# Shaping a nanobody against a Bacteroidales integrase

The target is a tyrosine-type recombinase/integrase from Bacteroidales.

Target sequence, possibly a single domain: MDPIKNLTVSAKKRQPLTKSMLRRLNDYLSEHDKWMLLACRMEYYTFIRPGELRHIRINDISVKDMQIFVSGEISKNKRDANVAINREILTLMLDLGLFDYPGGMYIFGPGLRPSATIGDKNLFSREWCKLRSTLGWSPCYQFYSLKDSGIRDLANSAGIVVARDQARHTDISTTNRYLKGRDQPVHEEVIAFRGVL

Starting nanobody, numbered sequentially along the chain: QVQLQESGGGLVQPGGSLRLSCAASGRLFSDVLLSWFRQAPGKEREFVAVALFSGGRIFYADSVQGRFTVSRDDAKNTVYLQMNSLKPEDTAVYYCAILRDGGGDGFNFYWGQGTQVTVSA

Folding the sequences together gives this model.
Amino acid sequence: MDPIKNLTVSAKKRQPLTKSMLRRLNDYLSEHDKWMLLACRMEYYTFIRPGELRHIRINDISVKDMQIFVSGEISKNKRDANVAINREILTLMLDLGLFDYPGGMYIFGPGLRPSATIGDKNLFSREWCKLRSTLGWSPCYQFYSLKDSGIRDLANSAGIVVARDQARHTDISTTNRYLKGRDQPVHEEVIAFRGVL
Amino acid sequence: QVQLQESGGGLVQPGGSLRLSCAASGRLFSDVLLSWFRQAPGKEREFVAVALFSGGRIFYADSVQGRFTVSRDDAKNTVYLQMNSLKPEDTAVYYCAILRDGGGDGFNFYWGQGTQVTVSA
């Protein structure tokens, strides 16, 4: 397998997906490939890096605690972590019958299907390239762009500290990189603020 | 081994209501996910609703959100699916299922036998 495709100059400035693109992605994959939809939702909602994601086994999922265990042995930061999953991930896993597979299987093996065989390092980028071509999108939108989009969207919805913790960032400045292109609005919260004075 | 029995299905007119019941033989309700699935003729099984555990979060499929409600009666070890504003598209066999974490060996699904719901004029 040749990893050089992941270094193409045309994707130097990776871009997050717009709201319209995310809606189109969801609609297309819901109709055509729900396993790819699960992969996209995992990247978008959990922020697990593709290199980690291909290592996640079914028994790493705690459905009752709504989280996935990511081993420090597969993590870039070498720390064990549990990352939250949400309604959209869980209900799709149930729709797909994921939990009928043996717990030792990888969620995303070859062909983006559960398997005892781990998927190769280009699994997600290869499937994303096909999808991107079908949707007519620029090379600046990569599978990893889903993580960029998810961090942006979670930070905007629930605050930057929540996004930092979900992304397993140790510093808010790292999380702020995913908010680039946002104008600094006048916050209604400041206008409404009443301190002690 | 947990055994599940659904009941309460039947024929109903569009806009009508039905309440499905799922009675469990086991005492393991507090640590299991209870879910409802359905399967229409010629289609794959699809998710309807899940209750994560006693007192926990309840999630619904988008197609039934606002029309279906899960509730439970702990004294009877029974879970209910209240289905309101029924549409012909809701016609299916409805299954109750329990998902139990197998403690590292994967997951165990326990399925009921299903109850038919038909929504027709």

Every structure and binding outcome described here is a computed prediction, not a measurement.

## The three CDR loops

Step 1. The nanobody's Phe59, in CDR2, packs against target Met66, Arg87 and Leu90. What does p.Phe59Gln do?

Result: The modelled interface deteriorates sharply, and the starting design remains the running best. No reliable pose is predicted. Polar glutamine is probably a poor substitute for a ring covering methionine, leucine and the aliphatic stem of arginine.

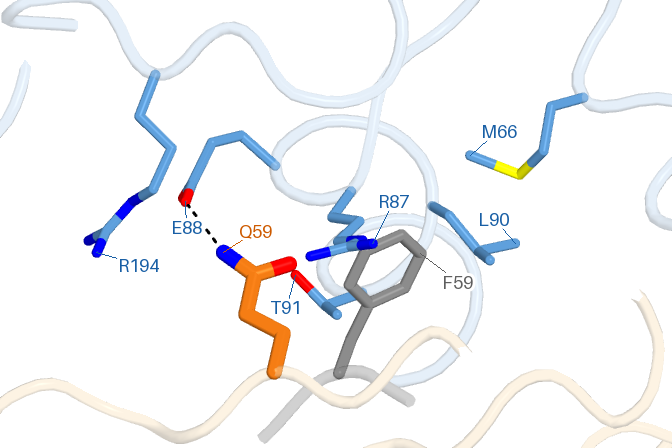
The p.Phe59Gln site near target Met66, Arg87 and Leu90, with the old side chain gray, the new one orange and target residues blue. The close-ups each come from a single predicted structure, whose polar contacts are dashed; some don't hold up in repeat predictions, and the text doesn't count them.

Step 2. Gly106 in CDR3 only grazes target Asn59 and Gly103. How does p.Gly106Asn fare?

Result: The modelled interface holds level, so the replacement is not kept. Asn106 hydrogen-bonds to the backbone of target Gly103, and nanobody Asp31, Phe47 and Asp101 gain contacts, yet these bring no clear predicted advantage.

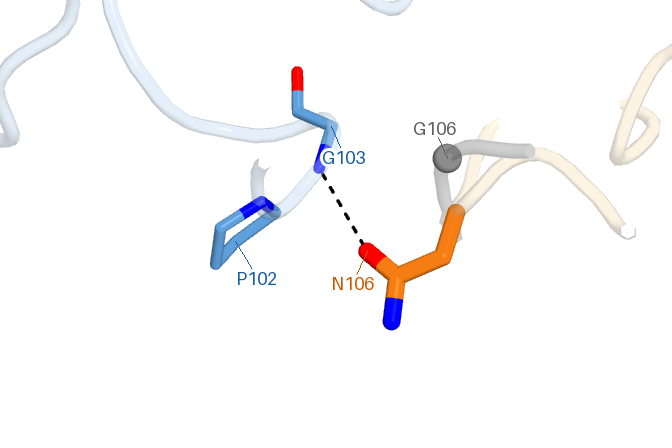
The p.Gly106Asn replacement beside target Pro102 and Gly103.

Step 3. Arg57 in CDR2 brushes target Met66, while Leu99 in CDR3 packs on target Phe99. What follows from p.Arg57His with p.Leu99Ile?

Result: Little changes overall, and neither is kept. His57 has no lasting contact, Ile99 only skims target Leu94, and nanobody Asp31 now meets target Lys64. Packing between nanobody position 99 and target Phe99 appears dispensable here.

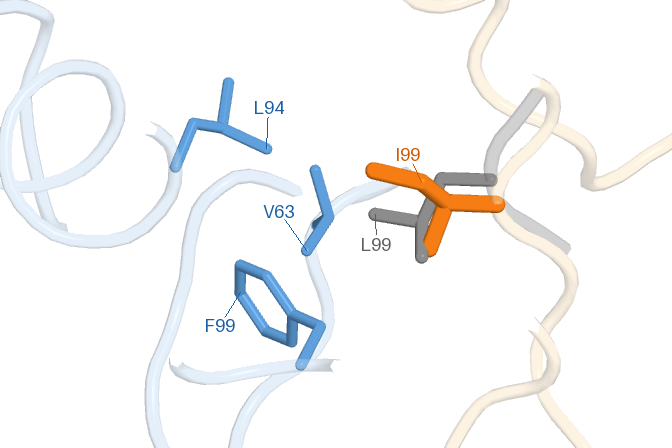
The p.Leu99Ile replacement with target Val63, Leu94 and Phe99.

Step 4. Leu33 in CDR1 rests on target Val63, and Phe53 in CDR2 lightly touches target Lys64. What happens with p.Leu33Phe and p.Phe53Leu?

Result: The modelled interface is much the same, and the running best stands. Phe33 reaches both target Val63 and Lys64, while Leu53 makes no steady contact. There seems to be room for a ring at position 33, without an evident reward.

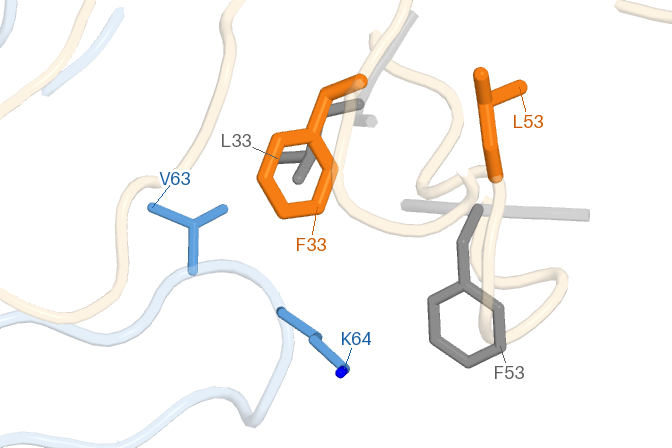
The p.Leu33Phe and p.Phe53Leu replacements near target Val63 and Lys64.

## CDR3 and its partners in CDR2

Step 5. Asp101 in CDR3 has no steady target contact. Does removing its charge with p.Asp101Asn matter?

Result: The modelled interface is essentially unchanged, and the replacement is dropped. Asn101 also lacks a steady partner, suggesting that the charge contributes little in this design.

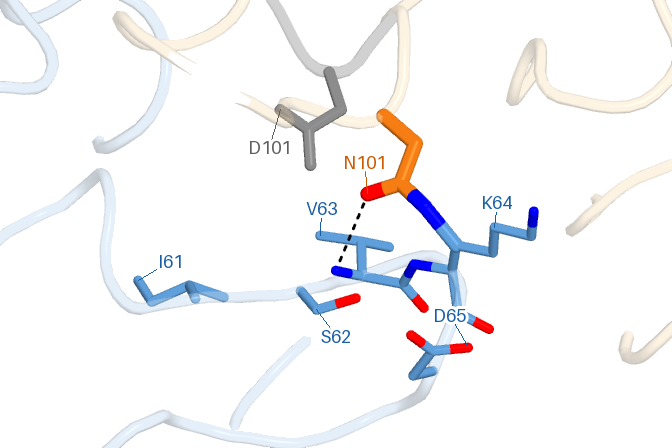
The p.Asp101Asn replacement near target residues Ile61 to Asp65.

Step 6. Nanobody Phe59 covers target Met66, Arg87 and Leu90; Leu99 meets target Phe99; and Phe107 in CDR3 packs on target Ile58, Val63 and Phe99. What comes of p.Phe59Ile, p.Leu99Phe and p.Phe107Tyr together?

Result: The modelled interface neither improves nor deteriorates appreciably, and none is kept. Tyr107 hydrogen-bonds to the backbone of target Ile61 and Val63 while still packing on Val63 and Phe99. However, Ile59 loses target Leu90, the new phenylalanine has no steady contact, and nanobody Asp62 sits near the like charge of target Glu88. Gains and losses may cancel.

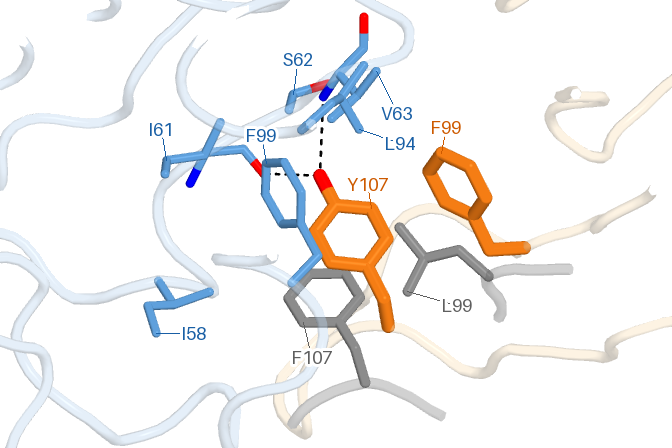
The p.Phe107Tyr and p.Leu99Phe replacements with target Ile61, Val63, Leu94 and Phe99.

Step 7. In CDR3, Asp101 has no steady partner, and Gly104 forms a backbone hydrogen bond with target Asn59. What is the effect of p.Asp101Leu plus p.Gly104Asp?

Result: A large deterioration of the modelled interface rules out the pair. Leu101 finds no partner, Asp104 only grazes target Asn59, and nanobody Phe107 loses target Val63. The loop may be reshaped, though neither replacement can be singled out.

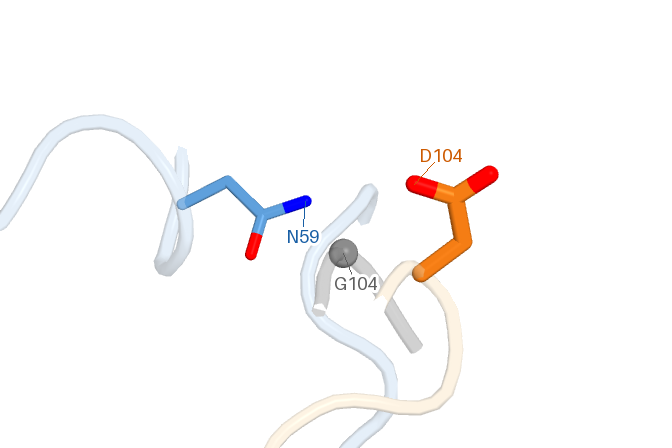
The p.Gly104Asp replacement near target Asn59, with the old binder laid onto the new pose.

Step 8. Nanobody Arg57 brushes target Met66, Gly106 grazes target Asn59 and Gly103, and Asn108 in CDR3 has no steady contact. How do p.Arg57Leu, p.Gly106Asn and p.Asn108Val perform together?

Result: The modelled interface improves, and all three enter the running best. Asn106 bonds to the backbone of target Gly103, while Leu57 and Val108 make no steady contact. Nanobody Asp101 gains hydrogen bonds to the backbone of target Val63 and Lys64, and framework Phe47 packs on target Asp95. Since Asn106 alone was neutral, the combination may settle CDR3 into a better position.

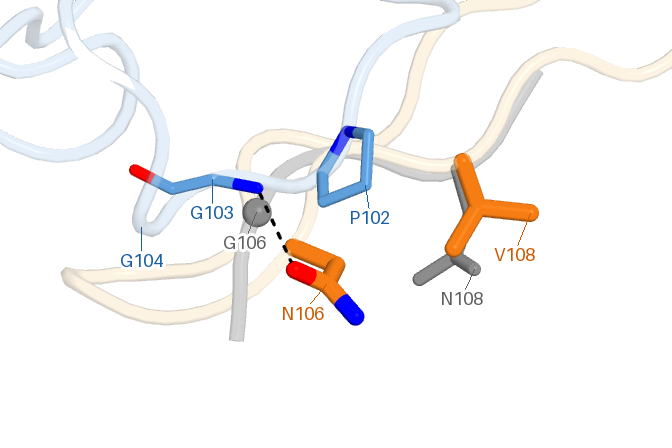
The p.Gly106Asn and p.Asn108Val replacements near target Pro102, Gly103 and Gly104.

## Aromatic and aliphatic packing sites

Step 9. In the running best, Gly104 bonds through its backbone to target Asn59, and Phe109 in CDR3 packs on target Phe99 and Asp100. What do p.Gly104Ser and p.Phe109Leu do?

Result: The modelled interface deteriorates, so both are discarded. Ser104 has no steady contact, and Leu109 retains only target Asp100. Nanobody Phe47 loses its hold on target Leu94 and Asp95, and new contacts from framework Phe37, Glu44 and Arg45 apparently fail to compensate.

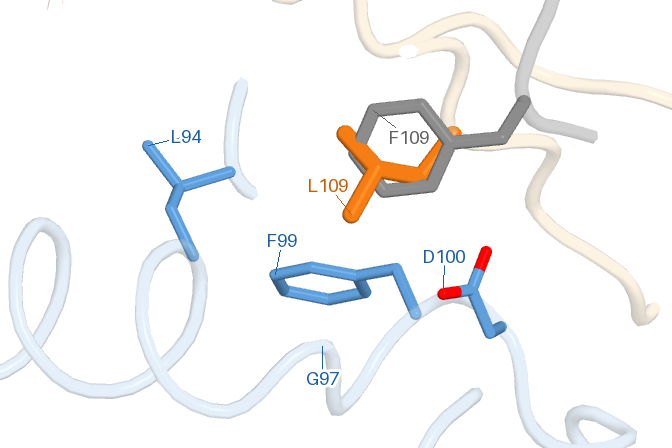
The p.Phe109Leu replacement with target Leu94, Phe99 and Asp100.

Step 10. Leu52 in CDR2 packs on target Met66 and Leu90, Leu99 meets target Phe99, and Asp105 in CDR3 skims target Asn59 and Gly103. What about p.Leu52Gly, p.Leu99Phe and p.Asp105Tyr?

Result: Together they make the modelled interface deteriorate, and the running best stays. Gly52 has no steady contact, the new phenylalanine packs on target Leu94, and Tyr105 only grazes target Asn59. Nanobody Leu57 reaches target Met66, but Val50, Gly104 and Phe107 each lose a contact. Stripping a side chain from the hydrophobic patch is a plausible cause, though it is not isolated.

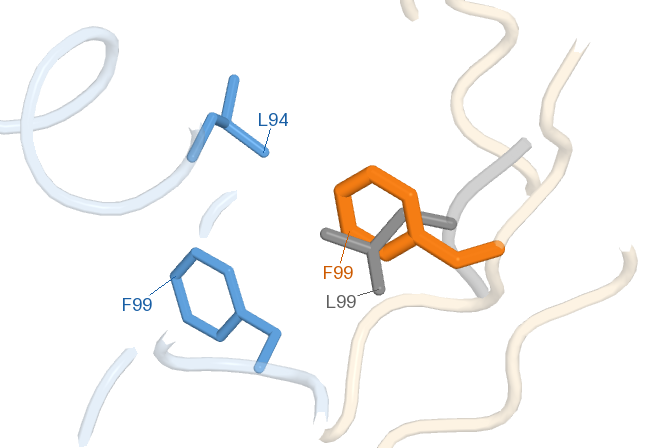
The p.Leu99Phe replacement between target Leu94 and Phe99.

Step 11. Nanobody Phe59 spans target Met66, Arg87 and Leu90, Leu99 touches target Phe99, and Asp105 brushes target Asn59 and Gly103. How does the design respond to p.Phe59Val, p.Leu99Met and p.Asp105Gly?

Result: The set is dropped because the modelled interface deteriorates. Met99 packs on target Val63 and Phe99, and Gly105 remains marginal, but Val59 keeps only target Arg87. Valine may be too short to cover the patch, even with nanobody Leu57 moving onto target Met66.

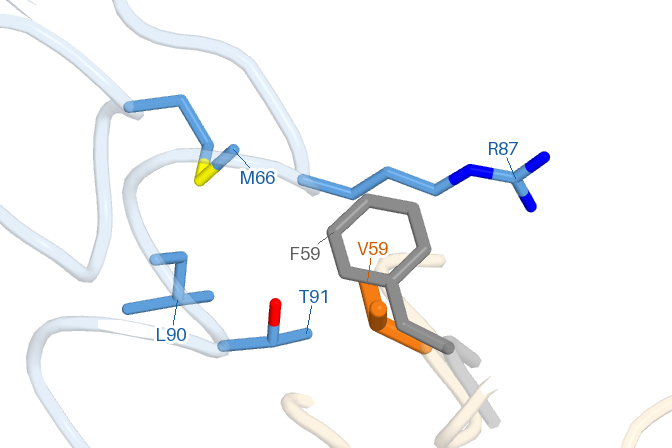
The p.Phe59Val replacement facing target Met66, Arg87, Leu90 and Thr91.

Step 12. Nanobody Phe109 lies against target Phe99 and Asp100. What does p.Phe109Leu do by itself?

Result: The modelled interface deteriorates, and phenylalanine stays. Leu109 has no steady contact and the pose shifts. Despite new contacts elsewhere, framework Phe37 loses target Leu94 and Phe47 loses target Asp95. The ring seems to help seat the framework, and its removal could account for the outcome of step 9.

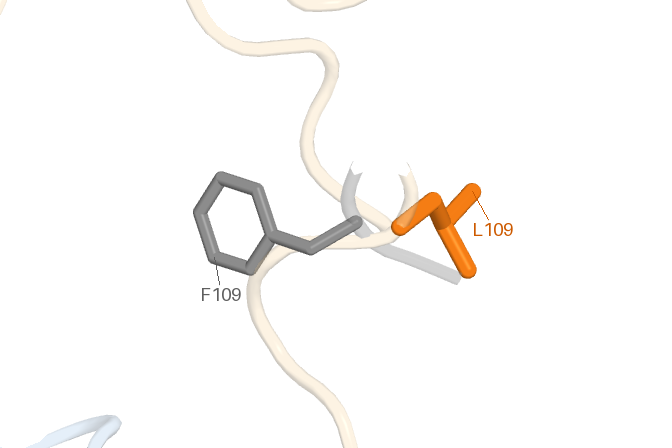
The p.Phe109Leu replacement, with the old binder laid onto the new pose and no target residue close enough to draw.

Step 13. Nanobody Phe59 covers target Met66, Arg87 and Leu90, Asn106 bonds to the backbone of target Gly103, and Phe109 meets target Phe99 and Asp100. What happens with p.Phe59Tyr, p.Asn106Tyr and p.Phe109Tyr?

Result: The modelled interface deteriorates severely, and all three are discarded. No dependable pose emerges, so contacts cannot identify a cause. Added hydroxyls may sit badly at the packing sites, or a ring at position 106 may crowd the loop.

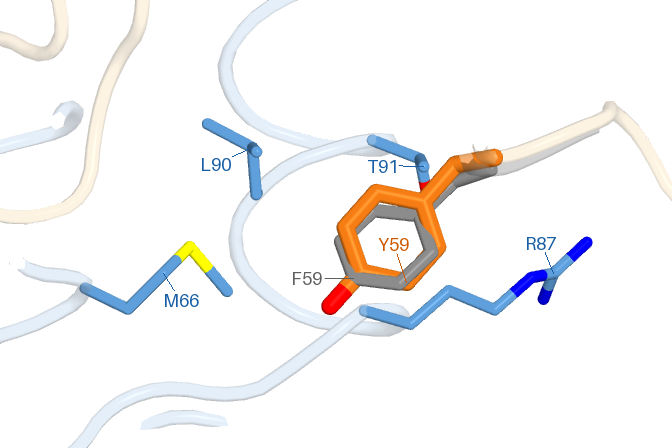
The p.Phe59Tyr variant laid onto the earlier design's pose, near target Met66, Arg87, Leu90 and Thr91.

## Glycines in the loops

Step 14. Gly55 in CDR2 makes no steady contact with the target. Does p.Gly55Ser make a difference?

Result: The modelled interface improves, and Ser55 joins the running best. It has no steady contact either, so contacts do not explain the gain. Serine might restrict the loop's flexibility in a useful way.

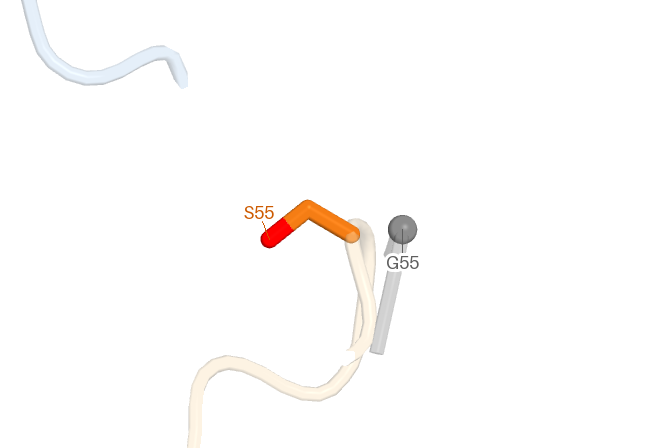
The p.Gly55Ser replacement, with no target residue close enough to draw.

Step 15. Nanobody Gly104 now only brushes target Asn59. How does p.Gly104Asp fare alone?

Result: The modelled interface stays about level, and glycine is retained. Asp104 has no steady contact. The loss in step 7 may therefore have depended on Leu101, or on the Gly104 hydrogen bond present in that earlier design.

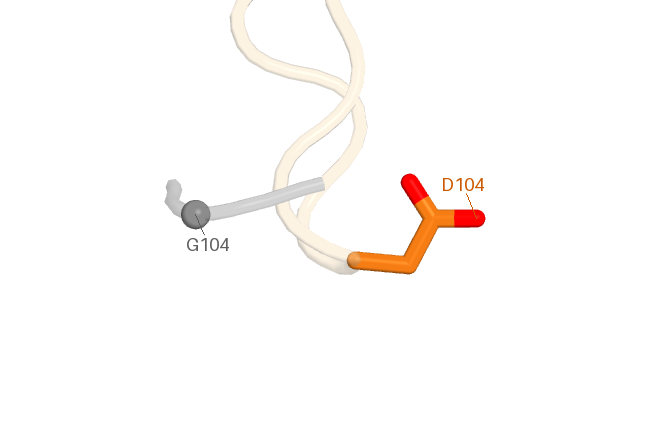
The p.Gly104Asp replacement, with the old binder laid onto the new pose and no target residue within drawing range.

## CDR1 and CDR3 around target Val63

Step 16. In CDR1, Leu33 packs on target Val63 and Ser35 grazes target Leu94. What follows from p.Leu33Ile and p.Ser35Arg?

Result: The modelled interface deteriorates markedly, and neither is kept. Ile33 still meets target Val63. Arg35 packs on target Leu94, bonds to its backbone and forms a salt bridge with target Asp95. Yet nanobody Phe47 loses its Leu94 packing and Asp95 hydrogen bond, and Arg45 loses a salt bridge with target Asp100. The bulky arginine may displace framework contacts worth more than its own.

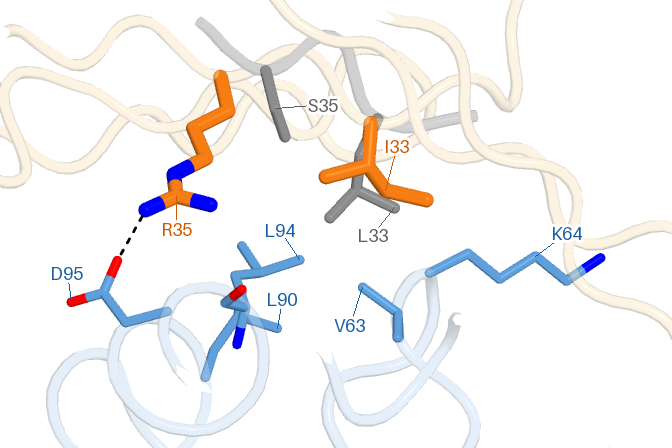
The p.Leu33Ile and p.Ser35Arg replacements with target Val63, Leu94 and Asp95.

Step 17. Nanobody Leu33 rests on target Val63, and Ser35 skims target Leu94. Asp101 packs on target Ser62 and bonds to the backbone of Val63 and Lys64. What do p.Leu33Tyr, p.Ser35Val and p.Asp101Glu achieve?

Result: No clear change appears in the modelled interface, so the running best stands. Tyr33 packs on target Val63 and Lys64 and bonds to the Lys64 backbone, Val35 packs on target Leu94, and Glu101 bonds to target Ser62 and the Val63 backbone. Nanobody Phe59 loses target Thr91. These changes may largely trade one contact for another.

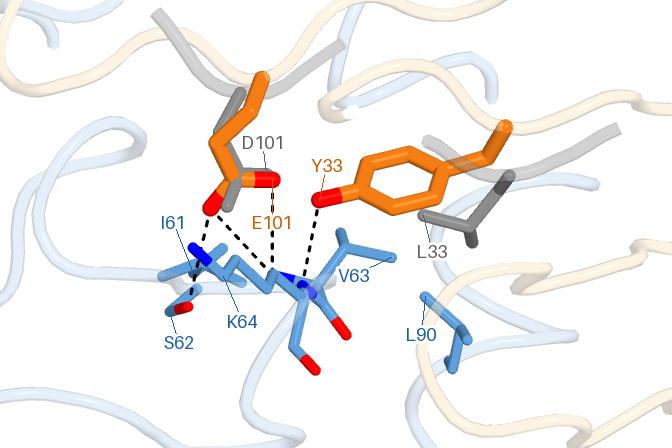
The p.Asp101Glu and p.Leu33Tyr replacements near target Ser62, Val63 and Lys64.

Step 18. Nanobody Asp105 brushes target Asn59 and Gly103, while Phe107 packs on target Ile58, Ile61, Val63 and Phe99. What is the outcome of p.Asp105Gly with p.Phe107Tyr?

Result: The modelled interface improves, and both enter the running best. Gly105 remains marginal. Tyr107 keeps its packing on target Val63 and Phe99 and hydrogen-bonds to the backbone of Ile61 and Val63. Nanobody Val32 takes over from Leu33 on target Val63, and Phe109 loses target Phe99. Tyrosine plausibly suits a hydrophobic site edged by backbone groups, but neither replacement is tested alone. Their earlier appearances, without a gain, both accompanied changes to nanobody Phe59 and Leu99.

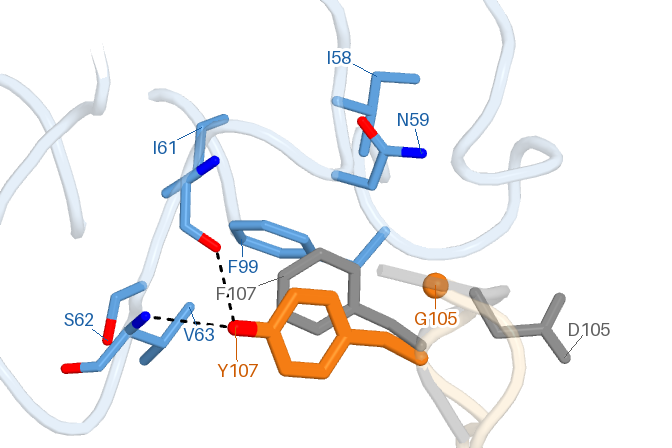
The p.Phe107Tyr and p.Asp105Gly replacements with target Asn59, Ile61, Val63 and Phe99.

## What the target wants from a binder

The overall best design carries p.Gly55Ser, p.Arg57Leu, p.Asp105Gly, p.Gly106Asn, p.Phe107Tyr and p.Asn108Val. Its modelled interface is confidently predicted and greatly improved over the start.

Its sequence is: QVQLQESGGGLVQPGGSLRLSCAASGRLFSDVLLSWFRQAPGKEREFVAVALFSSGLIFYADSVQGRFTVSRDDAKNTVYLQMNSLKPEDTAVYYCAILRDGGGGNYVFYWGQGTQVTVSA

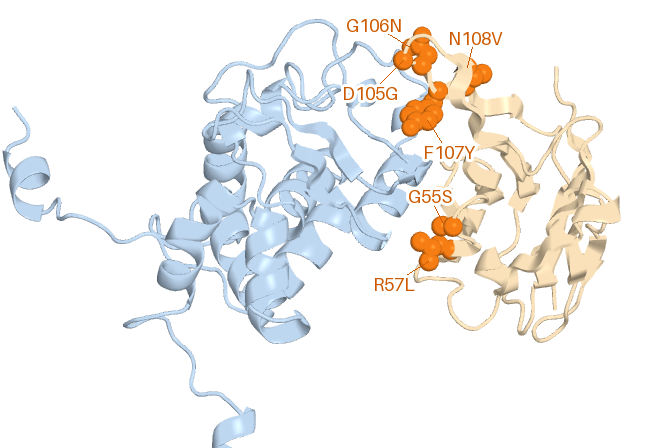
The whole final complex, with the target pale blue, the binder pale orange and side chains that differ from the start as orange spheres.

The predictions favor broad hydrophobic coverage of target Met66, Leu90, Thr91 and Leu94. Nanobody Phe59 and Leu52 cover the Met66 end, while Leu33, Phe37, Phe47 and Val50 gather around Leu94. Position 59 does best with phenylalanine, although isoleucine is tolerated in one combination. Polar contacts border this patch: nanobody Tyr60 and Asp62 engage target Arg87, Phe47 makes a backbone hydrogen bond with target Asp95, and Arg45 pairs with target Asp100.

Around target Val63 and Phe99, the predictions favor a ring at nanobody position 107, with tyrosine also able to bond to the target backbone. Leu99 supplies aliphatic packing, and Asn106 offers an amide to target Gly103. Phenylalanine is preferred to leucine at position 109, and serine to glycine at position 55 despite its lack of contact.

The predictions argue against glutamine at nanobody position 59 and, less certainly because other replacements came along, against valine there, glycine at 52 and arginine at 35. Above all, they discourage new contacts that come at the cost of the framework's hold on target Leu94 and Asp95.